Substitutions in a Helical Minibinder Against MobC

The target is the plasmid mobilization relaxosome protein MobC from Bacteroidales, and the sequence used here may represent only one domain of it.

Target sequence: MTTEDKKKGGRPTKKLSEKRSYSVLLKLNTMEYFTLKSKASEAGINKNEFLRMLISESSIKPRVTPEQMREIRQLSGIANNINQIAHRLHTFGISTISTELRMLKLLVDEQLKALKS

The site is mostly helical, running from Q68 to K116, with K61, R63 and V64 in a loop just before it. Nonpolar residues such as L75, I82, L89, L101 and L112 are interspersed with polar and charged ones. The binder has 82 residues and consists of two helices joined by a glycine-rich loop.

Starting binder: NEIKELIAKVMELLEDNIEVLMDLVEEYQELAEGGDGDGEEIEDVKELIFEILEDIKEIIEILIELVKAEEEEEEEEEEEEQ

All structures here are predictions, and each binding outcome is judged from a modelled interface rather than from an experiment. The starting design has no reliably predicted position on the target. Each variant is made from the running best, initially this starting sequence, and compared with it.

The first variant, E71L in the binder's second helix, leaves predicted affinity about the same. The original glutamate has no dependable contacts, whereas the leucine rests against target I94. Leucine is a natural partner for isoleucine, but this nonpolar contact brings no clear advantage, and the substitution is not kept.

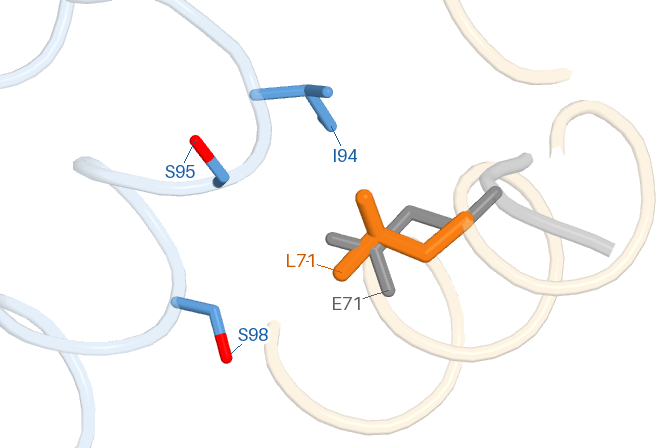
Binder substitution E71L near target I94, S95 and S98, with the old side chain in gray, the new one in orange and target residues in blue. The close-ups each come from a single predicted structure, whose polar contacts are dashed; the text follows the consensus of the predictions, so the two can differ.

F50M, also in the second helix, makes little difference to predicted binding. It exchanges a rigid aromatic ring for a flexible side chain that is still nonpolar. The binder's placement is uncertain with either residue, so their contacts cannot be compared.

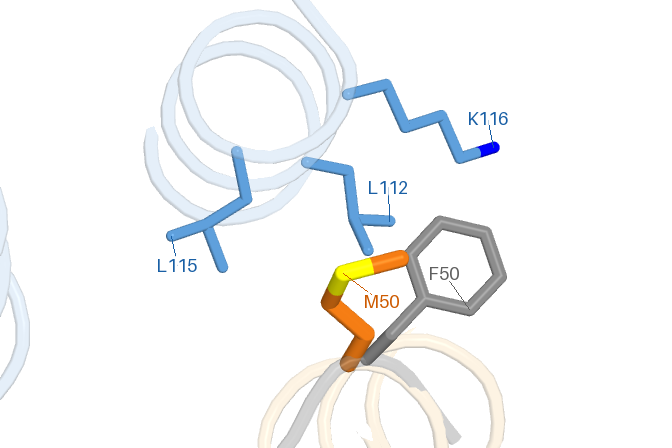
Binder substitution F50M with target L112, L115 and K116.

With E61P, predicted affinity decreases. Neither version settles on the target, so no lost contact can be identified. Proline lacks the backbone amide hydrogen needed for helical hydrogen bonding, and a plausible inference is that it disrupts the second helix.

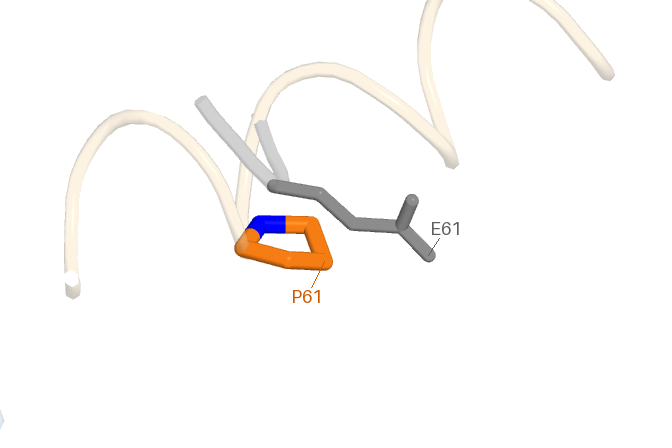
Binder substitution E61P, with the old binder laid onto the new pose and no target residue close enough to draw.

E33Q, at the end of the first helix, has essentially no effect on predicted affinity. Glutamine preserves the size of glutamate while removing its charge. The binding mode remains unresolved, and the starting design is still the running best.

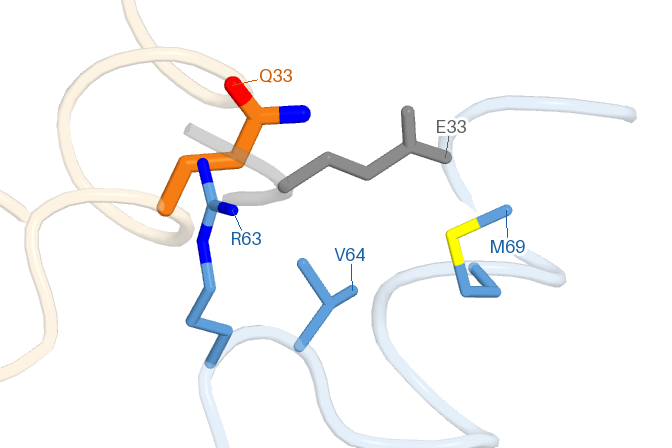
Binder substitution E33Q with target R63, V64 and M69.

The L63Y variant is predicted to bind more weakly. Tyrosine puts a larger ring and a polar hydroxyl into the second helix, and may fit poorly in a space suited to leucine. This remains conjecture, since neither model gives trustworthy contacts.

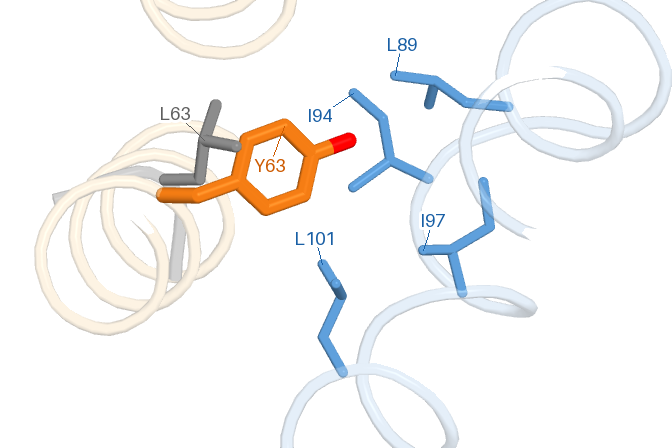
Binder substitution L63Y with target L89, I94, I97 and L101.

E15H, in the first helix, is expected to hurt binding. It replaces a negative charge with a mostly neutral ring that is less favorable in helices. The complex is poorly defined before and after, leaving the cause open.

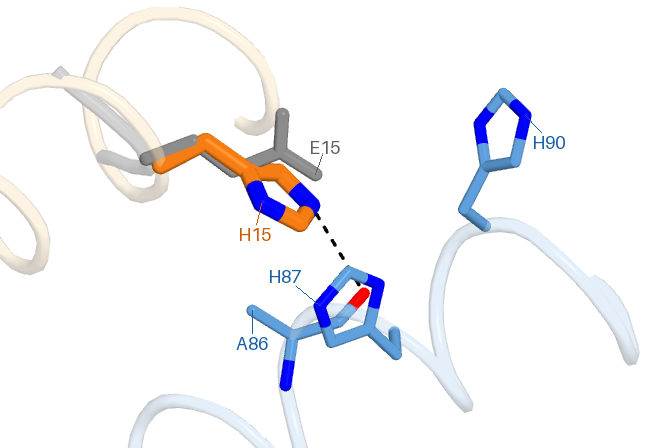
Binder substitution E15H with target A86, H87 and H90.

Predicted affinity holds roughly steady with K57W, in the second helix. Tryptophan offers a broad surface for packing in place of the charged tip of lysine, but the binder still finds no definite position. The lysine stays.

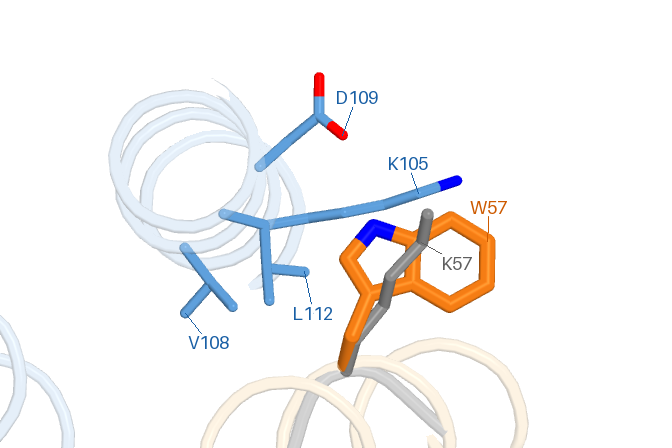
Binder substitution K57W with target K105, V108, D109 and L112.

L21T lowers predicted affinity. Threonine is smaller and more polar than leucine, and it branches next to the backbone, which helices tolerate less well. With no secure contacts for either residue, a weakened first helix is only one possible explanation.

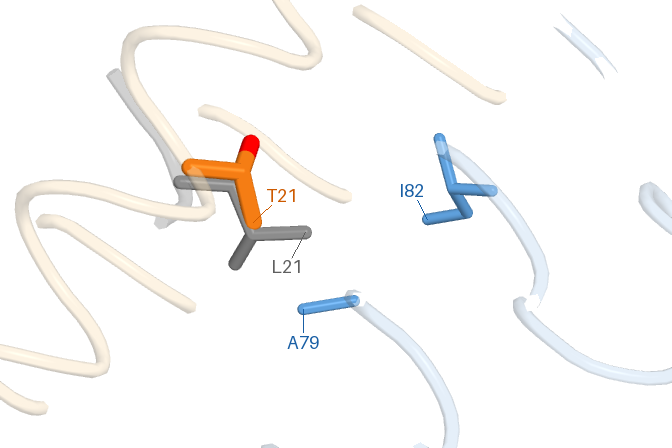
Binder substitution L21T with target A79 and I82.

E74G is about neutral for predicted binding. It removes a side chain from the acidic tail of the second helix and adds flexibility there. Both placements are uncertain, and the glutamate is retained.

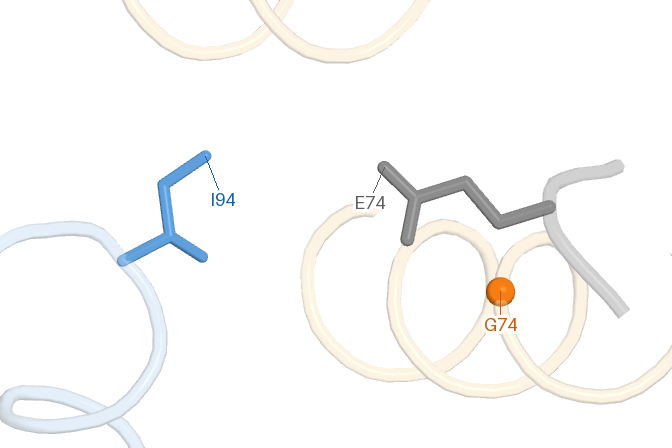
Binder substitution E74G with target I94.

E15K reverses a charge in the first helix, and predicted affinity decreases. Again there is no reliable interface to inspect. Histidine and lysine both remove the negative charge at this position, which suggests that the glutamate is useful, perhaps through general attraction to a target rich in lysine and arginine.

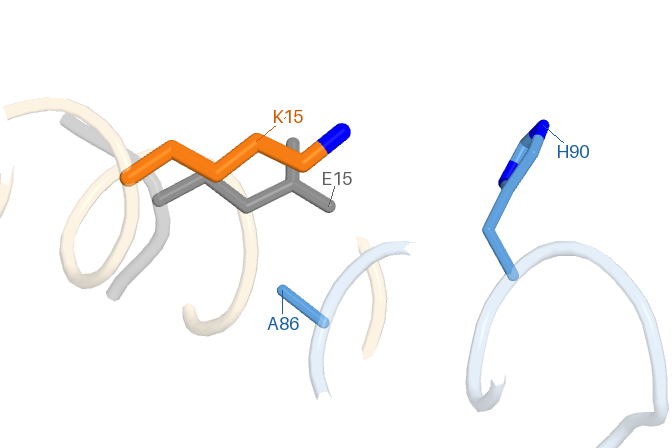
Binder substitution E15K with target A86 and H90.

The V67Q variant is predicted to bind about as well as the running best. A small nonpolar residue in the second helix becomes longer and polar, but neither form docks convincingly, so the comparison says little about this position's preferences.

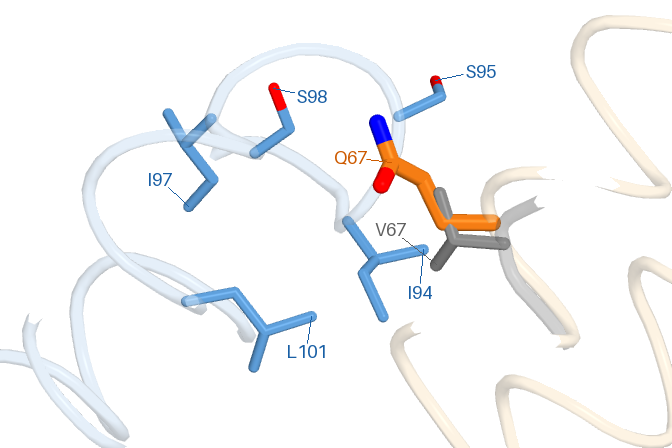
Binder substitution V67Q with target I94, S95, I97, S98 and L101.

E71W in the binder is expected to hurt. Unlike leucine at the same position, tryptophan yields no dependable contact with the target. Because leucine is tolerated, the size or shape of the ring is a likelier cause than the loss of glutamate's charge.

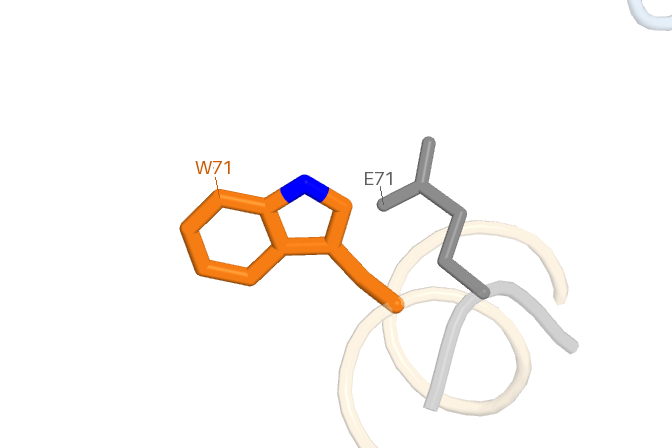
Binder substitution E71W, with the old binder laid onto the new pose and no target residue near enough to show.

Predicted affinity also decreases with I60W. Both residues are hydrophobic, but tryptophan needs much more room and may crowd its surroundings on the second helix. The uncertain models cannot confirm this, and the starting design remains the running best.

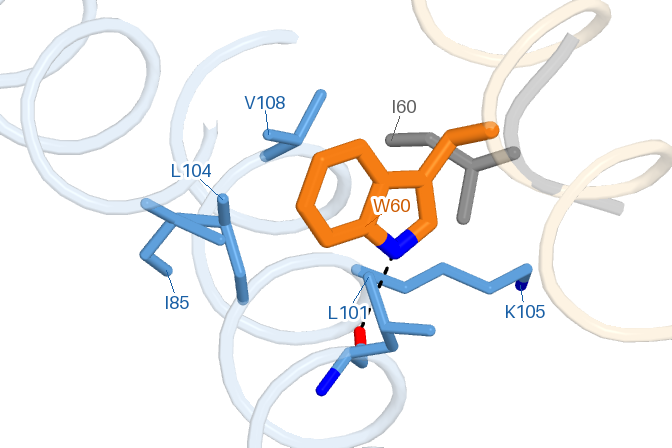
Binder substitution I60W with target I85, L101, L104, K105 and V108.

M22Y, in the first helix, leaves predicted binding largely unchanged. Trading a flexible chain for an aromatic ring does not resolve where the binder sits, and the methionine is kept.

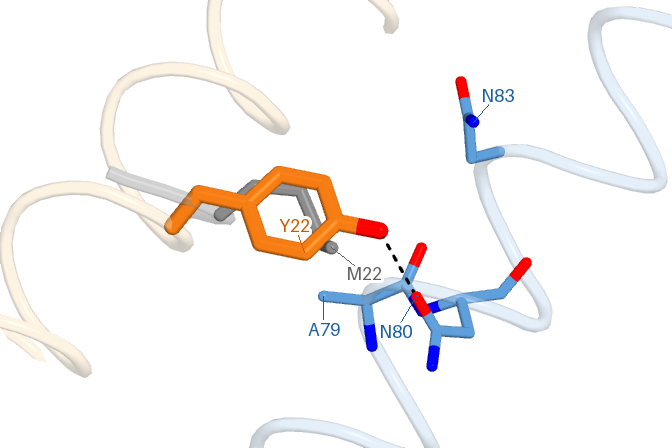
Binder substitution M22Y with target A79, N80 and N83.

With G35P, in the loop between the helices, predicted affinity increases. The glycine version has no settled placement, and the proline itself makes no consistent contact with the target, so the benefit is presumably indirect. Glycine permits many backbone conformations and proline few, so the substitution may stiffen the loop and help hold the helices in a suitable arrangement. This variant becomes the running best.

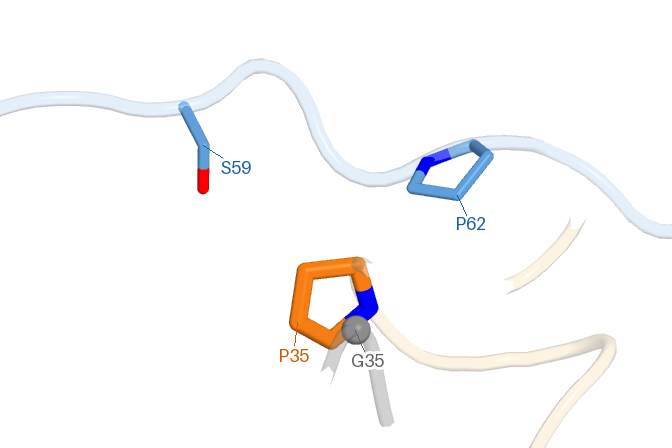
Binder substitution G35P with target S59 and P62, the old binder laid onto the new pose.

V25I, made on the P35 background, is predicted to bind far more weakly. In the running best, this valine in the first helix lies against target L75. With isoleucine, the binder as a whole loses its defined position. The side chain grows by only one carbon, which suggests a tight fit with little spare room. The valine is retained.

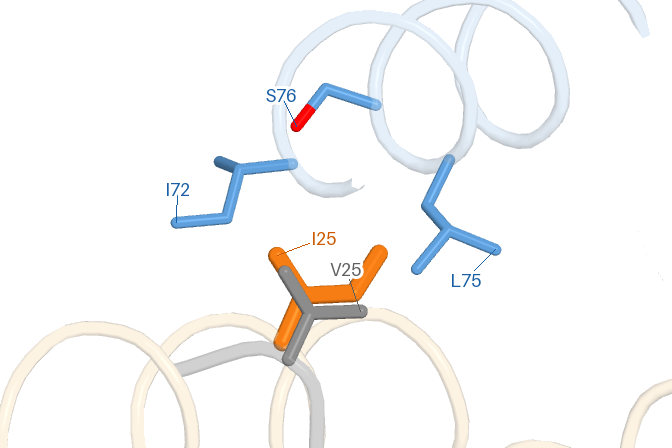
Binder substitution V25I with target I72, L75 and S76.

I18N, also in the first helix and made on the P35 background, produces a large increase in predicted affinity. The isoleucine packs against target A79 and I82. Asparagine preserves that packing and adds hydrogen bonds to the backbone of A79 and to N83. Its amide appears to suit a spot where nonpolar surface adjoins polar groups that isoleucine cannot satisfy. New contacts also form on the second helix, where binder L53 meets target Q111 and binder I56 meets target I82, so part of the gain may come from better seating of the whole binder. The substitution is carried forward.

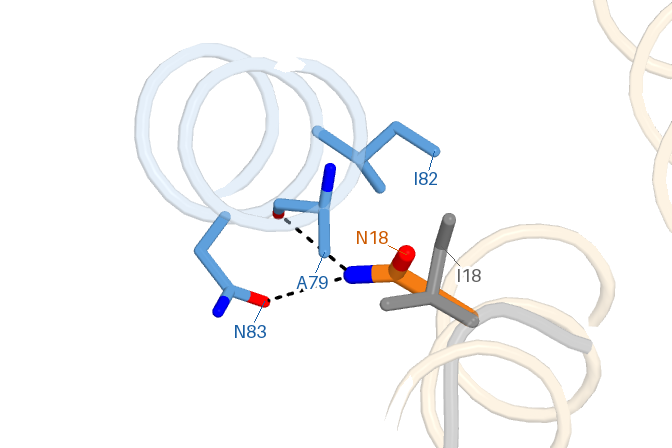
Binder substitution I18N with target A79, I82 and N83.

The best design overall combines G35P and I18N. It is predicted to bind far more tightly than the starting design, and its modelled interface is well defined.

Final binder: NEIKELIAKVMELLEDNNEVLMDLVEEYQELAEGPDGDGEEIEDVKELIFEILEDIKEIIEILIELVKAEEEEEEEEEEEEQ

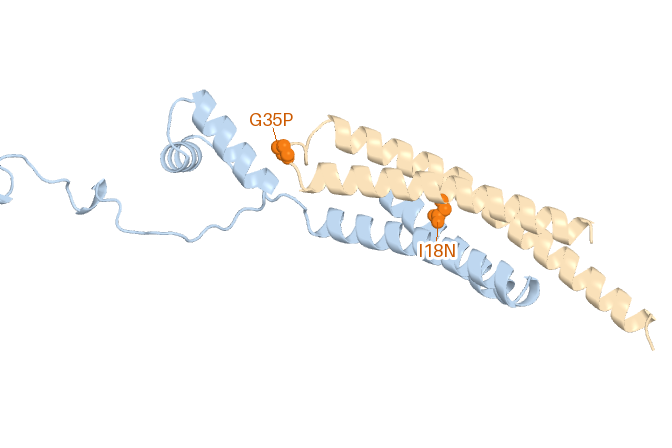
The whole final complex, with the target in pale blue, the binder in pale orange and the side chains that differ from the start as orange spheres.

Against this target, the predictions favor two intact helices presenting a long, mainly nonpolar face. On the first helix, binder I7, M11 and L14 together cover target I82, I85, A86, L89 and I94, while binder M22 and V25 meet target A79 and L75. On the second, binder I49, F50 and L53 cover target L75, V108 and L112, and binder I60, L63, I64 and V67 follow the target surface from K105 to I94. Most of these positions hold medium-sized aliphatic side chains, and position 25 favors valine over even the slightly larger isoleucine.

Polar groups are favored where the target offers a partner. The clearest case is asparagine at binder position 18, bonding to target A79 and N83. In the final model, binder Y28 also hydrogen bonds to target E71, and the backbone of binder G37 to target Q68. Salt bridges join binder D38, K46 and K57 to target K61, E71 and D109, respectively, though their individual contributions are not established. Away from direct contact, proline at loop position 35 is preferred to glycine.

The predictions disfavor proline within the helix at binder position 61, large aromatics at 60, 63 and 71, threonine at 21, and histidine or lysine in place of E15. These comparisons, like the neutral ones at interface positions such as 50, 57 and 67, come from a binder with no settled pose, so they are less certain guides to the final interface. What the predictions favor most clearly is a restrained loop, a close fit against target L75, and a small amide that both packs and hydrogen bonds beside target A79, I82 and N83.